User: The target is a bacterial MOSC domain-containing protein, possibly just one domain of it: MGSVAGIARRDAKRAPMQLLDSATITTAGGVADDFRGRPGKRQVTLLSADAWRRVCADLGRELAWTTRRSNLLIEGLPLPKCTGDIIRIGEVRLRITMEVDPCSRMEEQCAGLQAALSPDWRGGVACTVLAGGHIRLGDSVVLDVSG

The starting design is a 66-residue minibinder: QKFSKKEFKKAQKKAEKAFKEIAKMKVSKKEKREKIYEAGEKYFGGNPKAIVRQILYANGFWKLLD

Predicted starting complex, target first:
């Protein structure tokens, strides 16, 4: 079991990430009001807190998790390194569609960050929303392995 | 769900300022963590554990969670 340790969105491509204590997730809009929330493979993005800590340890830096610009920070659950599995948070169901590869923009944020994010899907996963609902910080996160 | 978006952002800013001051104190990590959760309760009420954790992760203070 994992938990929701962070919820964030941004209103526009270059806007700062806004932290939320709760959010509505929909099949049409991902994290409500998120600029990249329309349906598709990258509708909602997840980052592992444990992986982020490791990236920061490798760099000798404590970087804000929102540097990655992911929607959800998940703590205490290793995220799958494959596609197809379903992440459940209460009524919300998210299907993992792809790895979120680090791009050169990460290197602009911190030297070495792109390379540190590259191994083992440390950069997180992208999902499409199969079922919507309401989530809050602290909600349990459960992995359903596709069979 | 008790906070409007604006109210949450305002409380968040106050908490961030308080957490930065606590992090500078010359006390043990355990004492810092205790003071941070006390401040979290002040600004967010209730059991603020999850919100405090998010703010620490979002400001680069997450080693205080260790």
């Amino acid at each position: 079991m994992g938990s929701v340790a962070g919820i964030a969105r941004r209103d526009a491509k270059r806007a700062p990430m806004q932290l939320l204590d709760s959010a509505t997730i929909t099949t049409a809009g991902g994290v409500a009001d998120d600029f990249r929330g329309r349906p598709g493979k990258r509708q909602v993005t997840l980052l592992s807190a444990d992986a982020w800590r490791r990236v920061c340890a490798d760099l000798g830096r404590e970087l804000a998790w929102t540097t990655r610009r992911s929607n959800l920070l998940i703590e205490g659950l290793p995220l799958p390194k494959c596609t197809g599995d379903i992440i459940r948070i209460g009524e919300v169901r998210l299907r993992i569609t792809m790895e979120v590869d680090p791009c050169s923009r990460m290197e602009e944020q911190c030297a070495g960050l792109q390379a540190a994010l590259s191994p083992d899907w440390r950069g997180g996963v992208a999902c499409t929303v199969l079922a919507g609902g309401h989530i809050r910080l602290g909600d349990s996160v459960v992995l359903d392995v596709s069979g | 769900q008790k906070f409007s978006k604006k109210e949450f952002k305002k409380a968040q800013k106050k908490a961030e300022k308080a957490f930065k001051e606590i992090a500078k104190m010359k006390v043990s990590k355990k004492e810092k963590r205790e003071k941070i959760y006390e401040a979290g309760e002040k600004y967010f009420g209730g059991n603020p554990k999850a919100i405090v954790r998010q703010i620490l992760y979002a400001n680069g203070f997450w080693k205080l969670l260790d």

Where do they meet?

Advisor: All structures and binding outcomes here are computed predictions, with no assay behind them. The binder's third helix provides much of the interface. Its Q54 lies against target G6, L19 and L137 and hydrogen bonds to the backbone of I7 and L20. Its Y57 sits among target A49, W65, L73 and E75. In the binder's tail, W62 rests on target R53, C56 and E62, while F8 and Q12 of its first helix cover target L19 to D21.

User: Taking this design as the parent, should the I51V variant bind the target worse?

Advisor: No, it should bind about the same. Both side chains touch target L137 from the third helix, so isoleucine's extra carbon seems to add little. The parent keeps I51.

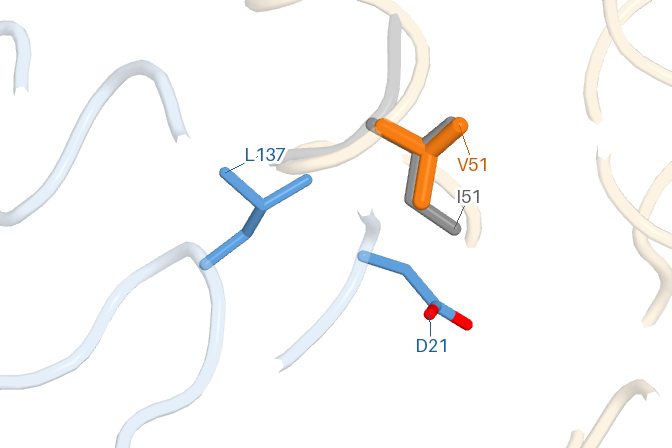
I51V near target D21 and L137, with the old side chain gray, the new one orange and target residues blue. Only one of the repeated predictions is pictured each time, with dashes for its possible hydrogen bonds; the discussion ignores those that don't recur across predictions.

User: Does A58K make it a better binder?

Advisor: No, it is predicted to be a worse one. A58, on the third helix, lies against target L19. Lysine keeps that contact but gains no partner for its charge, which may be costly beside a hydrophobic leucine. The change is dropped.

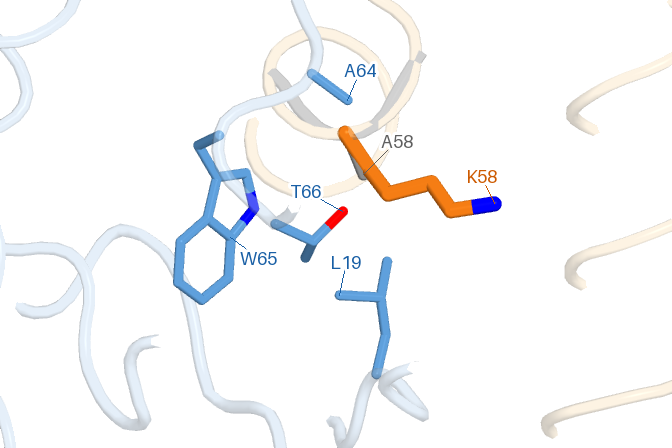
A58K with target L19, A64, W65 and T66.

User: What does W62R mean for binding?

Advisor: Greatly reduced binding is predicted. Tryptophan lays a broad ring against target R53, C56 and E62, whereas the arginine variant cannot be placed reliably. Losing the ring and bringing a positive charge near target R53 are both plausible causes. W62 stays.

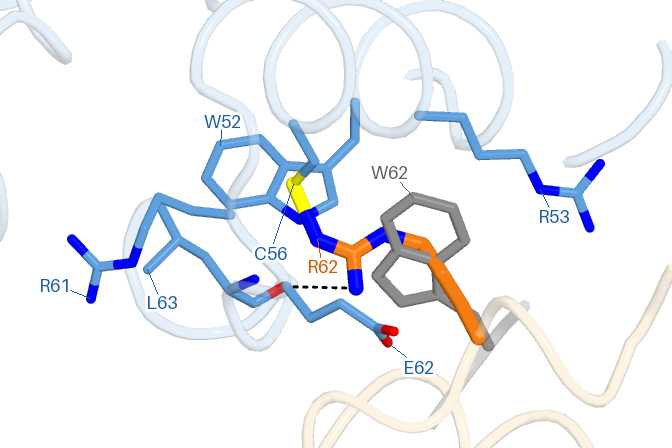
W62R among target W52, R53, C56 and E62.

User: How does Q1D rank against the parent?

Advisor: Level with it in predicted binding. The binder's first residue only grazes target D21 and R136, and aspartate grazes R136 alone. The opposite charges probably meet too loosely to matter, and the change is not kept.

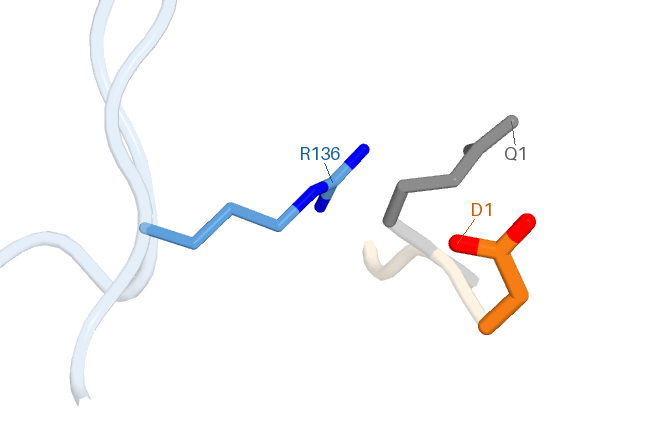
Q1D near target R136, with the old binder laid onto the new pose.

User: Should A58R bind worse than the parent?

Advisor: Yes, it is expected to bind worse. Arginine retains alanine's contact with target L19 and adds a hydrogen bond to target T66. That bond apparently fails to repay the cost of fitting a long, charged side chain here, so the parent stands.

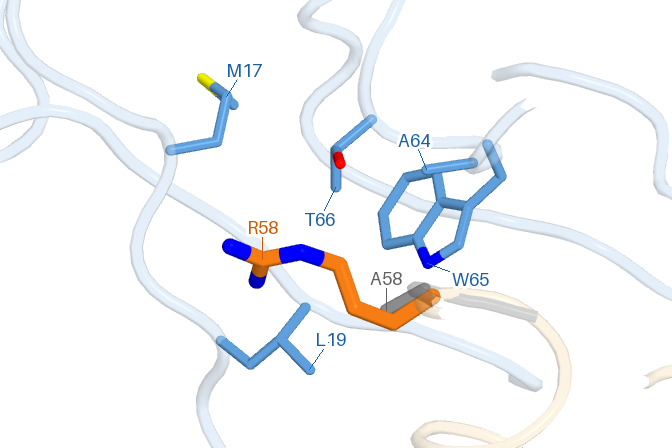
A58R with target M17, L19, W65 and T66.

User: Does A58I improve the binder?

Advisor: No, it is predicted to be far worse and is set aside. Alanine fits against target L19, but with isoleucine there is no dependable bound arrangement to inspect. Since a hydrophobic replacement also loses, limited room seems a likelier common cause than charge alone.

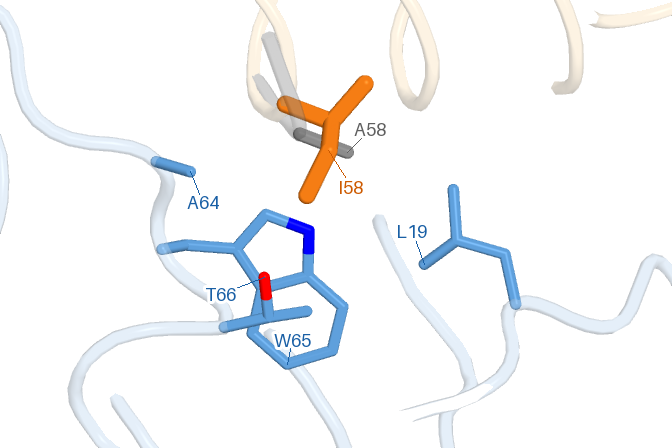
A58I beside target L19, A64, W65 and T66.

User: Summarise the effect of W62F+K63Y on binding.

Advisor: Predicted binding is essentially unaltered, so the pair is not adopted. In the tail, F62 keeps tryptophan's contacts and adds target W52, while Y63 leans on target E62 as lysine does. The salt bridge from binder D66 to target R53 disappears. Gains and losses may cancel, but this variant cannot separate the two changes.

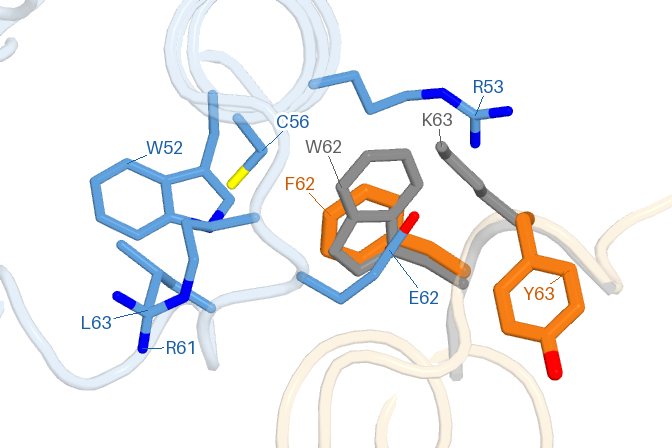
W62F+K63Y with target W52, R53, C56 and E62.

User: Where does Y57I rank relative to the parent?

Advisor: Far below it in predicted binding. Tyrosine nestles among target A49, W65, L73 and E75 and hydrogen bonds to target R53 and E75, while its backbone pairs with that of W65. The isoleucine variant has no trustworthy placement, probably because it lacks both the ring's reach and the hydroxyl. Y57 stays.

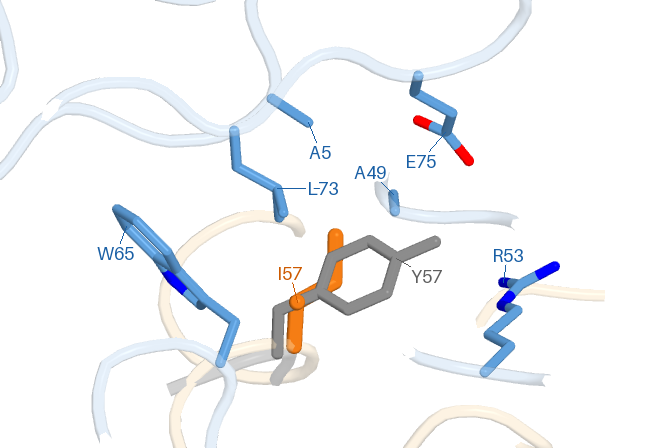
Y57I among target A49, R53, W65, L73 and E75.

User: Should W62F on its own weaken binding?

Advisor: No, it should bind better, and it becomes the parent. Phenylalanine preserves the contacts with target R53, C56 and E62 and also reaches W52. Binder Y57 gains contact with target A5, binder L65 meets target R53, and the binder's own R53 no longer sits close to that like charge. Binder Y57 loses its hydrogen bond to target R53, and binder K63 loosens from target E62.

The smaller ring seems to let the region settle more favorably. The comparison also suggests that K63Y offsets this benefit in the earlier pair.

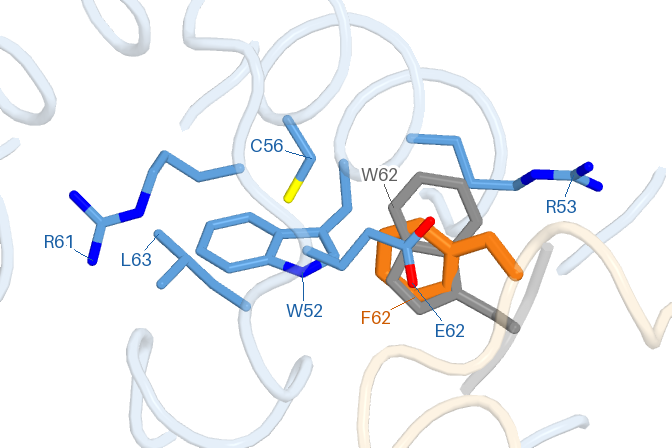
W62F among target W52, R53, C56 and E62.

User: Does K63Q make this parent a better binder?

Advisor: No, its predicted binding is no different. Lysine and glutamine both merely brush target E62, so the positive charge at this tail position appears to contribute little. The parent keeps K63.

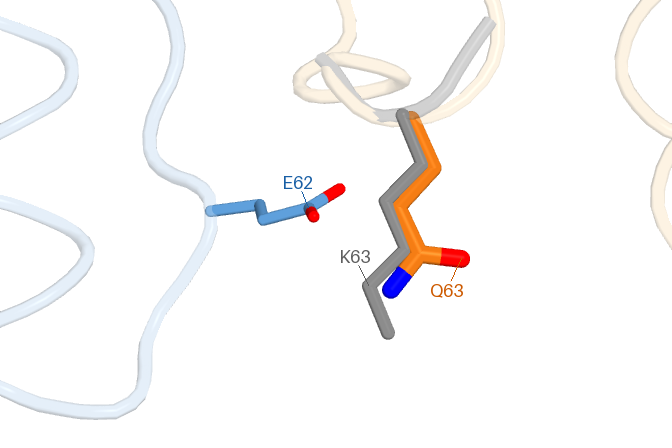
K63Q beside target E62.

User: What is the consequence of Y57E?

Advisor: Sharply reduced binding is expected, and the change is rejected. The parent's tyrosine touches target A5, A49, R53, W65 and L73 and hydrogen bonds to E75. The variant's position on the target is uncertain, but glutamate would remove the aromatic surface and put a negative charge near target E75, a likely repulsion.

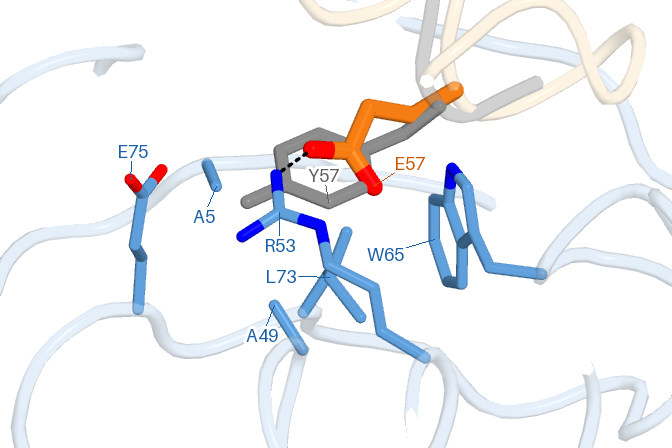
Y57E among target A5, A49, R53, W65, L73 and E75.

User: How should G60R be ranked against the parent?

Advisor: Far below it, according to the prediction. G60, in the loop after the third helix, only skims target E62, L63 and A64, and no convincing complex emerges with arginine. Glycine allows tight approaches and backbone turns that other residues resist, and either might matter here. It is retained.

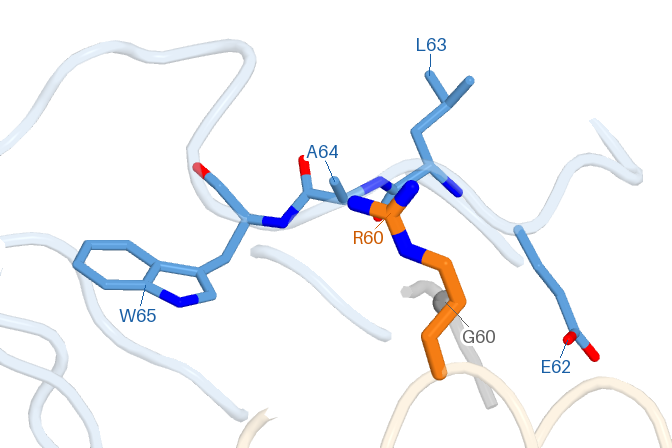
G60R near target E62, L63, A64 and W65, with the variant laid onto the earlier design's pose.

User: Should Q12H bind worse than the parent?

Advisor: No, about the same is expected. From the first helix, histidine rests on target L19 just as glutamine does, suggesting that either offers enough surface for this contact. Q12 remains.

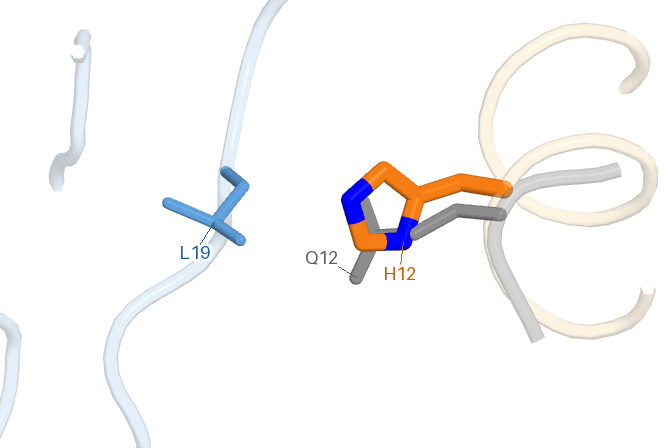
Q12H beside target L19.

User: Does A58T give a better binder?

Advisor: Yes, it is predicted to, and it becomes the parent. Threonine keeps the contact with target L19 and adds a hydrogen bond to target W65. In the binder's first helix, K5 now meets target L20 and F8 meets target L19. Threonine branches near the backbone like isoleucine, but is smaller and carries a hydroxyl, so it plausibly supplies a polar bond without overfilling the space.

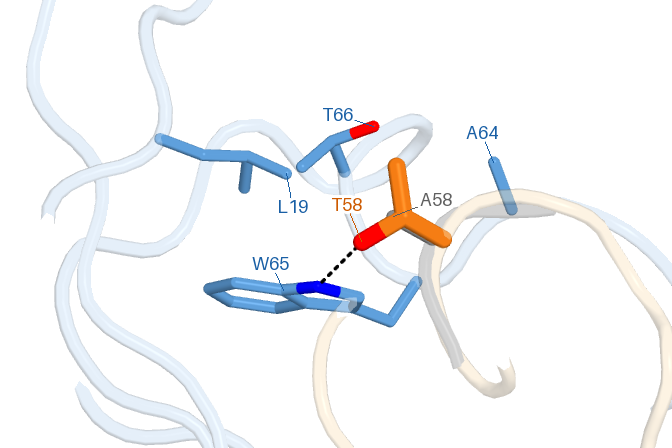
A58T with target L19, A64, W65 and T66.

User: Sum up what F62H+L65M does to binding.

Advisor: Computed binding is greatly reduced, so neither change is kept. H62 retains the backbone hydrogen bonds to target R53 and E62 and still lies against E62, but loses phenylalanine's packing with target W52, R53 and C56. M65 hardly reaches target R53, where leucine sits snugly. Binder K63 gains contact and a backbone hydrogen bond with target E62, while binder K5 leaves target L20. A more polar ring may suit this patch poorly, though either change could be responsible.

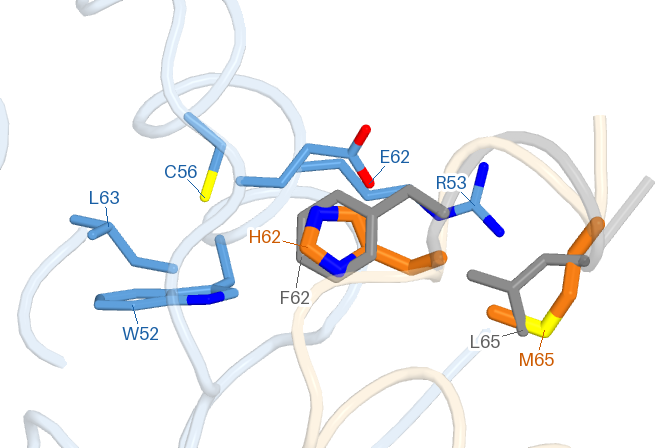
F62H+L65M with target W52, R53, C56 and E62.

User: Where does G60K stand against the parent?

Advisor: Far below it in modelled binding, so G60 stays. Glycine just grazes target E62, whereas lysine presses against E62 and L63. Binder Y57 and K63 gain hydrogen bonds to target R53 and E62 respectively, but Y57 loses target A5 and binder K5 loses target L20. These contacts do not explain so large a drop. Together with G60R, it suggests that a long, positive side chain disturbs the loop's fit.

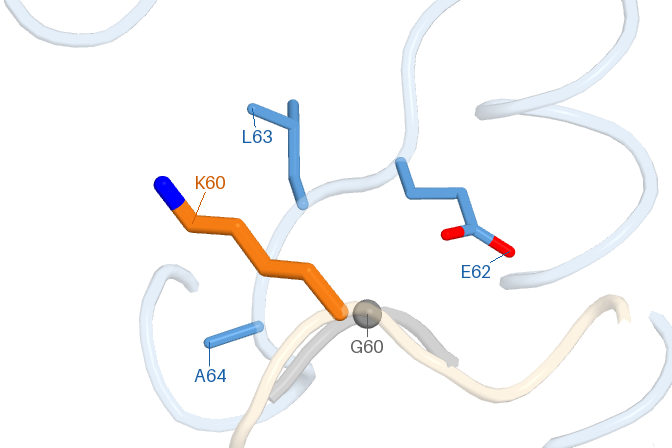
G60K beside target E62, L63 and A64.

User: Should I55L+K63Y bind worse than the parent?

Advisor: No, it should bind better, and both changes are carried forward. On the third helix, I55 has no consistent target contact, while L55 lightly touches target L19. Y63 makes a backbone hydrogen bond to target E62, which K63 only brushes, and binder K5 loses contact with target L20. A backbone bond does not require tyrosine, so a subtle shift of helix and tail may be involved. Neither change is tested alone, so neither can take the credit.

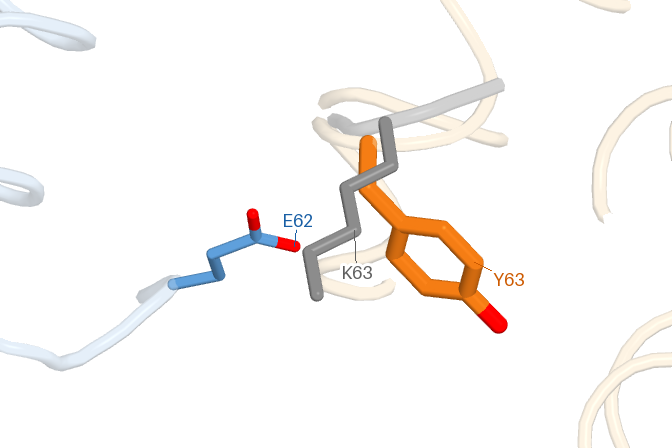
K63Y beside target E62.

User: Which design comes out best overall?

Advisor: The one carrying I55L+A58T+W62F+K63Y. It is predicted to bind far better than the starting design, and its interface is modelled with confidence.

Its sequence is: QKFSKKEFKKAQKKAEKAFKEIAKMKVSKKEKREKIYEAGEKYFGGNPKAIVRQLLYTNGFFYLLD

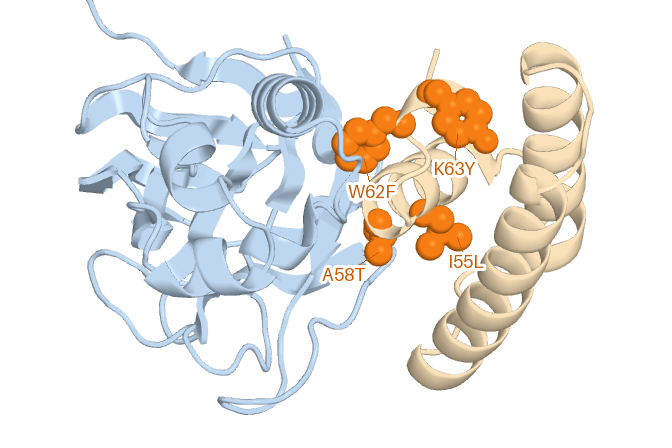
The whole final complex, with the target pale blue, the binder pale orange and side chains that differ from the start as orange spheres.

User: What does this target want from a binder?

Advisor: The predictions favor tyrosine at binder position 57, with its ring against target A49, W65 and L73 and a hydrogen bond to E75. At 58 they favor a small side chain, with threonine, which touches target L19 and bonds to W65, ahead of alanine. At 62 they favor a nonpolar aromatic ring against target W52, R53 and C56, with phenylalanine ahead of tryptophan. Glycine is preferred at 60, and L55 and Y63 are supported only as a pair.

Binder Q54 bonds to the target backbone, F8 covers target L19 to D21, and binder R53 and D66 form salt bridges with target E75 and R53 respectively, though no variant replaces these residues. The single changes at binder positions 1, 12, 51 and 63 make little difference.

The predictions argue against isoleucine or glutamate at 57, long or bulky residues at 58, lysine or arginine at 60, arginine at 62, and H62 combined with M65. Around this helix end and loop, they favor a close fit over extra contacts from longer side chains.